Biochemist: Which residue marks out the site on this BRCT domain-containing protein from Bacillaceae?

Structural biologist: A tyrosine on a strand, with an acidic stretch of helix nearby. Every structure and effect here is computed by comparing predicted interfaces, and none is measured.

Biochemist: The target is: MKENHSIAGKNFVITGRLSKTRREVASEIIANGGNMMGAVTAKTDYLIIGQRFGNTKTSAAFRHGTYTITEDELYKMIEKEY

The starting nanobody, numbered sequentially, is: DVQLQESGGGSVQAGGSLTLSCTASGLTSGFYGMGWYRQAPGKERELIATITSGGLPLYKDSVQGRFIITRDNTGDNTKSTVTLQMNRLKPEDTAVYYCNTQNIVTMEQTWGQGTRVTVSS

Folding the sequences together gives this model.
């Protein structure tokens, strides 16, 4: 099976409410070789933003330069890798 | 290669408004985030606003409510223009403003040359 270069080895944090459950989204990330984190750190690659997101994770993302994506963008990243 | 063209800087009195523009060209089929950083004299460069490829804006607390970032992509996604509308400007906003793009898959970044903004009291 081919690895998903967009996801594999990358560290993700979720904030806010997504259209799918956090467990469903996390499972897809893990299935493509990604890792889930509970807080944004210098090692976090992406912050996934849903509705009604909190300031704590977005403030940390600004401090660390963490790239912010939407749920829609995440699924486009997953699709492009096959 | 990605190329950035910045415009819109200048001088303005406190309370005034300015609009910065940045056009990225040479974008490939990947997704690109775009944003604005600024660097005041003697300070570190700081991220102040970002906008996702789908148009979701995010702001640093110090500019929230005063600055508006927007993005317009060409239909074939080879060019993208990002605009930063800066309202109710304060002397503390004086800095060189840098446009930035980042390929969200490869993490490669491209930086603009910088656009000076001066806010007089």
């Amino acid at each position: 099976m081919k690895e998903n270069h967009s996801i594999a080895g990358k560290n993700f944090v979720i904030t806010g409410r997504l259209s799918k459950t956090r467990r469903e989204v996390a499972s897809e990330i893990i299935a493509n070789g990604g890792n889930m984190m509970g807080a944004v750190t210098a090692k976090t690659d992406y912050l996934i933003i849903g509705q009604r997101f909190g300031n704590t994770k977005t403030s940390a993302a600004f401090r660390h330069g963490t790239y912010t994506i939407t749920e829609d963008e995440l699924y486009k990243m997953i699709e492009k890798e096959y | 290669d990605v190329q950035l063209q910045e415009s819109g800087g200048g001088s303005v009195q406190a309370g005034g408004s300015l609009t910065l523009s940045c056009t990225a060209s040479g974008l490939t089929s990947g997704f690109y985030g775009m944003g604005w950083y600024r660097q005041a004299p003697g300070k570190e460069r700081e991220l102040i606003a970002t906008i996702t490829s789908g148009g979701l804006p995010l702001y640093k607390d110090s500019v929230q409510g005063r600055f508006i970032i927007t993005r317009d992509n060409t239909g074939d996604n080879t060019k993208s223009t990002v605009t930063l509308q800066m309202n109710r400007l304060k002397p503390e906003d004086t800095a060189v403003y840098y446009c930035n793009t980042q390929n969200i898959v490869t993490m490669e970044q491209t930086w603009g040359q910088g656009t000076r903004v001066t806010v007089s009291s």

With that as the template, what do G30P and Y59P do?

Structural biologist: Binder Gly30 has no steady contact, and Tyr59 grazes target Phe62. The mutant is predicted to bind more weakly, with no reliable placement. Either proline might strain the backbone.

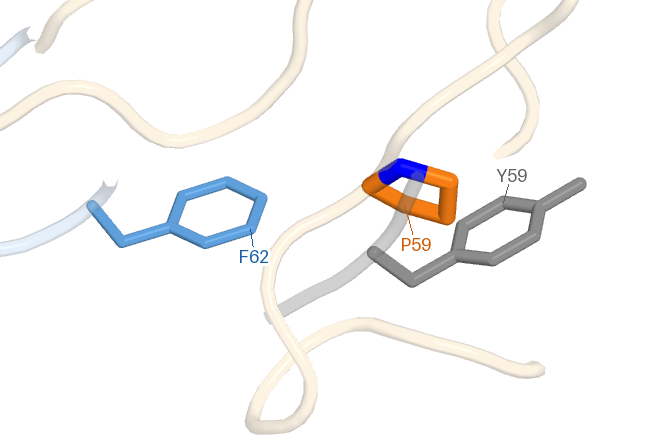
Y59P beside target Phe62, with old side chains gray, new ones orange and target residues blue. In every panel, a dashed line is a polar contact in that particular model; a bond that most other predictions lack is treated as absent in the text.

Biochemist: What about G33R with S53H?

Structural biologist: Gly33's backbone hydrogen-bonds to that tyrosine, target Tyr67, while Ser53 bonds to target Glu73 through backbone and side chain. Predicted binding is about the same. Arg33 only brushes target Thr66 and His53 keeps the backbone bond, so the lost bonds seem dispensable or offset.

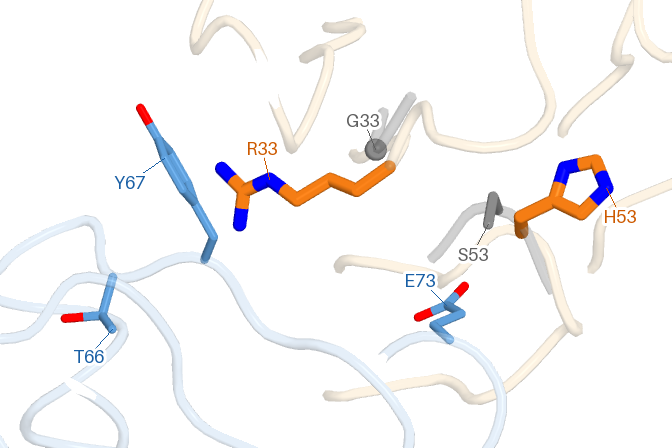
S53H and G33R with target Thr66, Tyr67 and Glu73.

Biochemist: And Q102E?

Structural biologist: Gln102, in CDR3, rests against target Tyr67. Weaker binding is predicted, and the pose becomes uncertain. Glutamate is nearly the same shape, so negative charge is the likely problem.

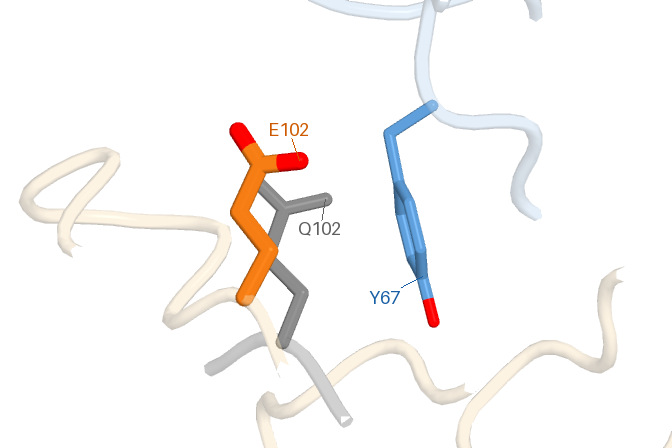
Q102E beside target Tyr67.

Biochemist: How do S29T and F31Y fare in CDR1?

Structural biologist: Ser29 makes no lasting contact, and Phe31 lies against target Lys76 and Lys80. Predicted binding hardly moves. Thr29 stays uninvolved and Tyr31 retains Lys76, suggesting a tolerant edge.

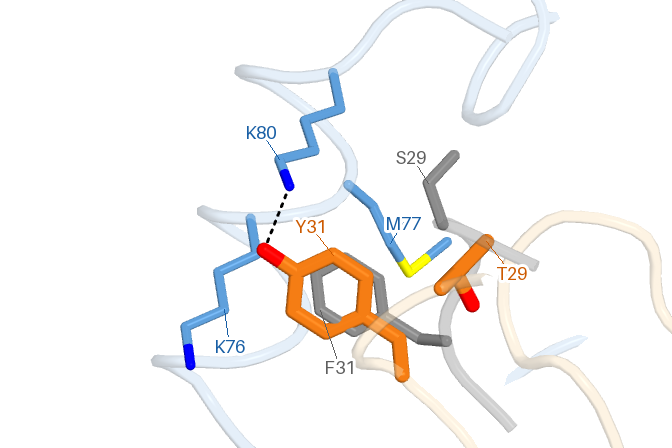
F31Y and S29T with target Lys76, Met77 and Lys80.

Biochemist: What happens with L58R?

Structural biologist: Leu58, in CDR2, nestles among target Ile49, Phe53, Phe62 and Thr68. This mutant is predicted to bind more weakly and has no dependable pose. Burying a charge in that largely hydrophobic patch is probably costly.

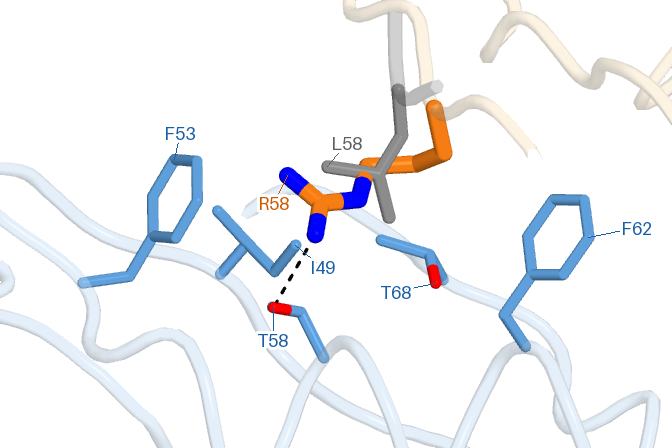
L58R among target Ile49, Phe53, Phe62 and Thr68.

Biochemist: And T52R together with Q102R?

Structural biologist: Thr52 lightly contacts target Thr68, Thr70 and Glu73, and Gln102 meets Tyr67. The prediction is weaker binding, without a trustworthy pose. Arginine may crowd position 52, but this pair cannot separate the two changes.

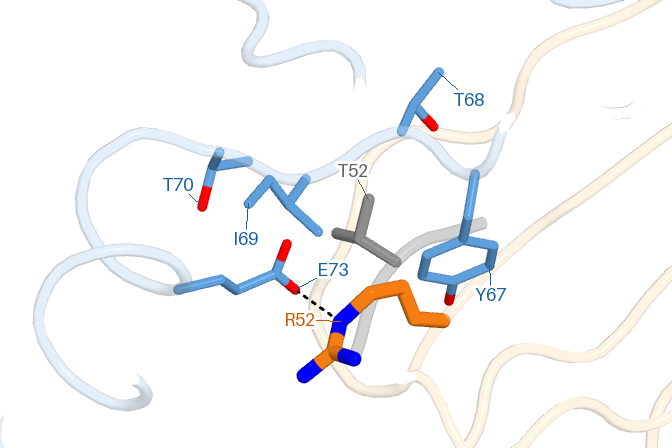
T52R near target Thr68, Thr70 and Glu73.

Biochemist: What does F31V do?

Structural biologist: It removes the ring lying against target Lys76 and Lys80. Predicted binding is essentially unchanged. Val31 touches target Glu73 instead, and binder Ile104 picks up target Ile69, so the ring appears optional.

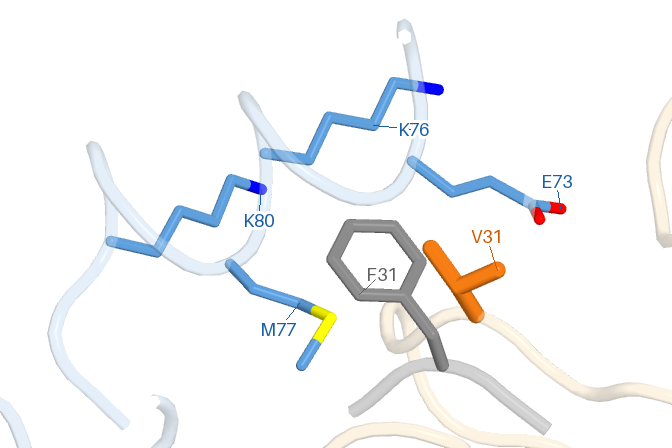
F31V with target Glu73, Lys76 and Lys80.

Biochemist: What about S53A with G54E?

Structural biologist: Both Ser53 and Gly54 hydrogen-bond to target Glu73. The mutant is predicted to bind far more tightly and becomes the template. Both backbone bonds survive, while Glu54 adds a hydrogen bond to target Thr70 and a salt bridge to Lys76, plausibly outweighing repulsion from nearby Asp72 and Glu73. Binder Met107 also gains a backbone bond to target Tyr67. Neither change is seen alone, so they share the credit.

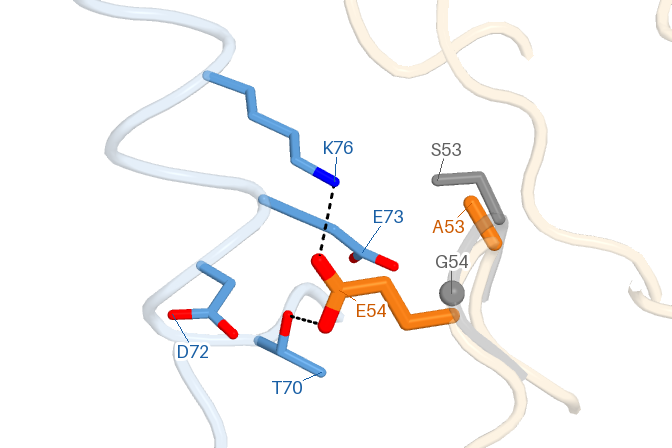
G54E and S53A with target Thr70, Asp72, Glu73 and Lys76.

Biochemist: On this template, what do Q102L and V105N do?

Structural biologist: Gln102 contacts target Tyr67, and Val105 now leans on target Tyr82. Much weaker binding is predicted, with no credible placement. Losing polarity at 102 or hydrophobic contact at 105 could be responsible.

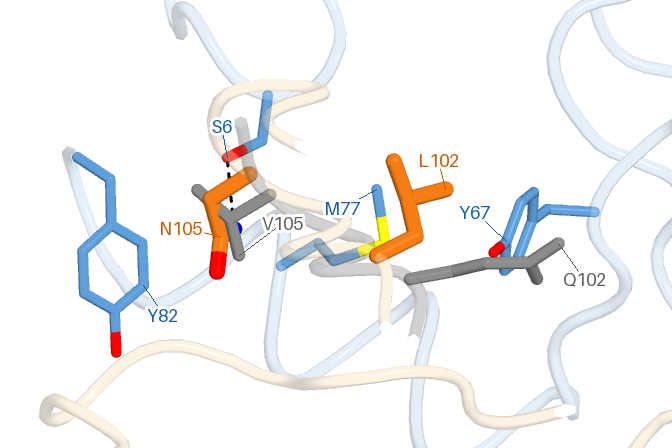
V105N and Q102L with target Tyr67 and Tyr82.

Biochemist: And A53Y with M107H?

Structural biologist: Ala53 holds the backbone bond to target Glu73, while Met107 stretches across target Lys10, Asp45, Tyr46 and Tyr67. The pair is predicted to bind far more weakly. Tyr53 keeps its bond, but His107 has only a hydrogen bond to Tyr46, and binder Ile104 and Gln109 leave Tyr67. That points toward position 107 without isolating it.

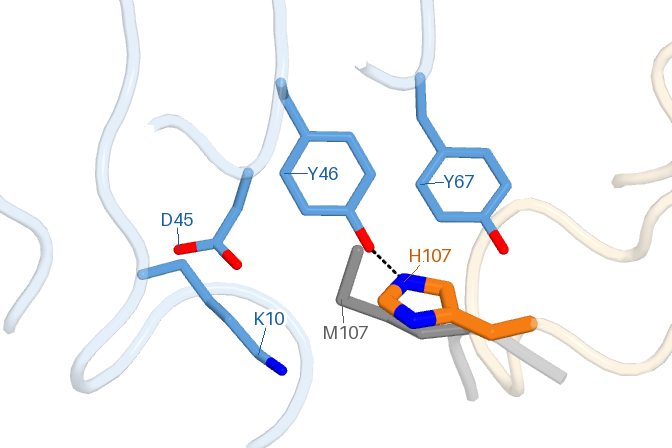
M107H with target Lys10, Asp45, Tyr46 and Tyr67.

Biochemist: How about Y59F with M107V?

Structural biologist: Tyr59 skims target Phe62, and Met107 spans the patch from Lys10 to Tyr67. Predicted binding is far weaker. Phe59 still skims Phe62, but Val107 reaches only Tyr67. A short, branched side chain may be unable to cover the patch, though Y59F could contribute.

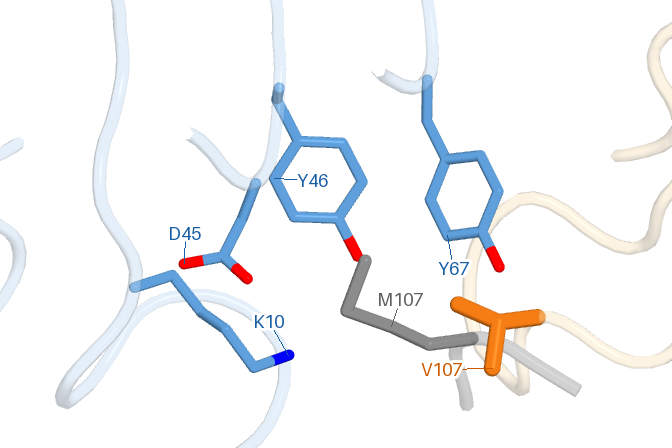
M107V with target Lys10, Asp45, Tyr46 and Tyr67.

Biochemist: What does L58K do?

Structural biologist: It replaces the leucine among target Ile49, Phe53, Phe62 and Thr68. This one is predicted to bind much more weakly. The nanobody shifts, Lys58 forms a salt bridge with target Asp72, and the bonds from binder Ala53 to Glu73 and Glu54 to Thr70 disappear. As with arginine, the hydrophobic patch seems to reject a charge.

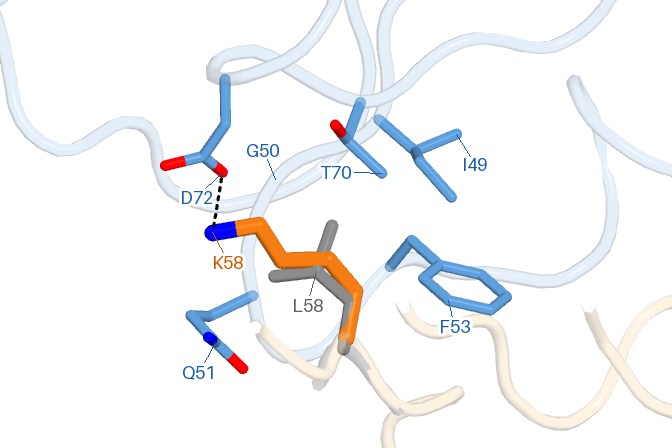
L58K, with the old binder laid onto the new pose, near target Ile49, Phe53 and Asp72.

Biochemist: And M107R?

Structural biologist: Met107 touches target Lys10, Asp45, Tyr46 and Tyr67, with a backbone bond to the last. Tighter binding is predicted, so this becomes the template. Arg107 preserves all that and adds a salt bridge to Asp45 and a hydrogen bond to its backbone. Its long stem probably stands in for methionine while its tip meets the acid.

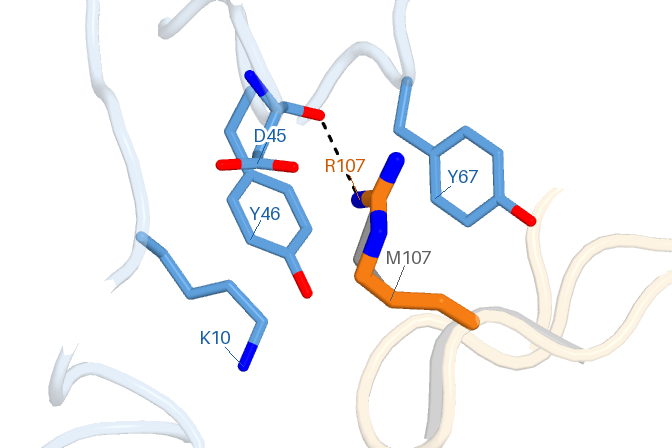
M107R with target Lys10, Asp45, Tyr46 and Tyr67.

Biochemist: What about T52V with Y59F?

Structural biologist: Thr52 now sits against target Thr70, and Tyr59 is at the fringe of Phe62. The mutant is predicted to bind far more weakly. The pose shifts, Val52 moves to target Glu73, Phe59 pairs its backbone with target Arg52 and Phe53, and binder Ala53 loses its Glu73 bond. Each change removes a hydroxyl, but the contacts do not reveal which matters.

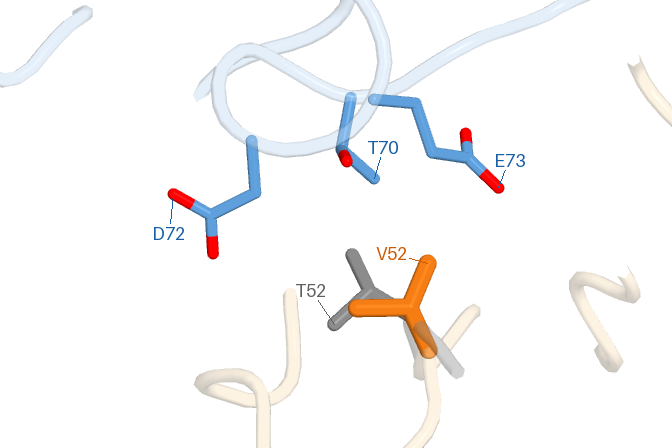
T52V, with the old binder laid onto the new pose, near target Thr70, Asp72 and Glu73.

Biochemist: How does R107H fare?

Structural biologist: Arg107 bridges to target Asp45 and bonds to Tyr67 through its backbone. Far weaker binding is predicted. His107 hydrogen-bonds to target Tyr46 and the backbone of His5 and Ser6, but abandons Asp45 and Tyr67. Being shorter and mostly neutral, it probably cannot serve both.

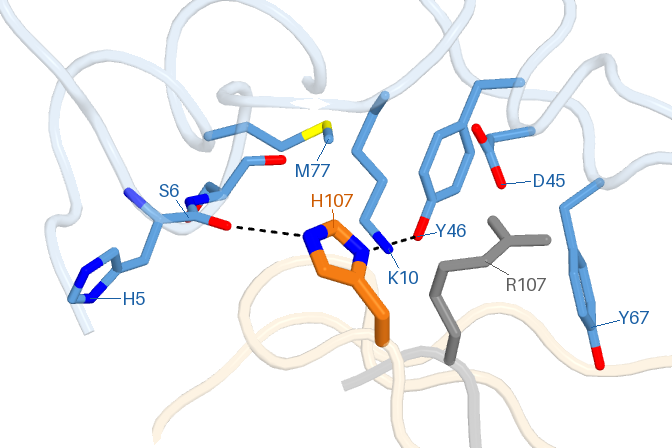
R107H with target His5, Ser6, Asp45, Tyr46 and Tyr67.

Biochemist: And Y59N with Q102R?

Structural biologist: Tyr59 has only glancing contact with target Phe62, and Gln102 rests on Tyr67. The mutant is predicted to bind more tightly and is carried forward. Asn59 remains peripheral, while Arg102 keeps Tyr67 and hydrogen-bonds to the backbone of target Gly65 and Thr66. Those bonds are a plausible cause, though Y59N may help. The earlier setback with Q102R may therefore reflect T52R or the different template.

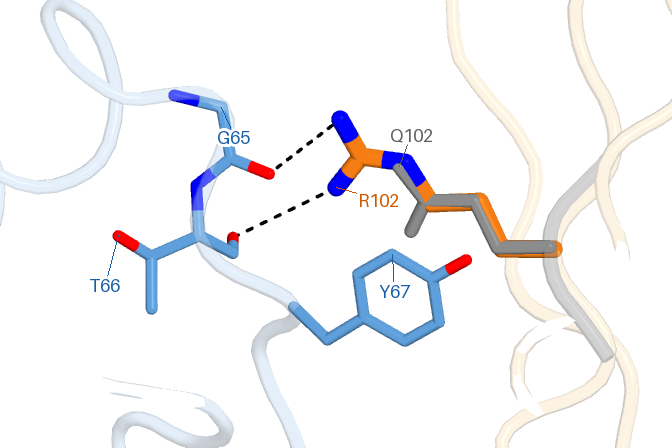
Q102R with target Gly65, Thr66 and Tyr67.

Biochemist: Which design is best overall?

Structural biologist: That last one, carrying S53A, G54E, Y59N, Q102R and M107R. It has a confidently modelled interface and is predicted to bind far more tightly than the start.

Its sequence is: DVQLQESGGGSVQAGGSLTLSCTASGLTSGFYGMGWYRQAPGKERELIATITAEGLPLNKDSVQGRFIITRDNTGDNTKSTVTLQMNRLKPEDTAVYYCNTRNIVTREQTWGQGTRVTVSS

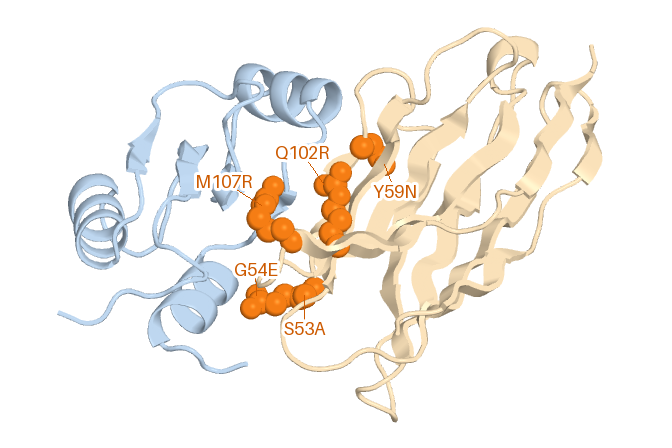
The final complex, with the target pale blue, the binder pale orange and side chains that differ from the start as orange spheres.

Biochemist: So what does this target want from a binder?

Structural biologist: In CDR2, the predictions favor leucine at 58 against target Ile49, Phe53 and Phe62, and alanine at 53 paired with glutamate at 54, holding target Glu73 by the backbone while reaching Thr70 and Lys76. In CDR3, they favor a long, positive side chain at 107 for target Asp45, and arginine at 102, alongside Asn59, for the backbone beside Tyr67. Binder Ile104 bonds to target Tyr46 through its backbone, and position 31 is tolerant.

They disfavor positive charge at 58, glutamate at 102, and histidine or probably valine at 107. Thr52 and Val105 are safest kept, although the evidence for both comes only from paired changes.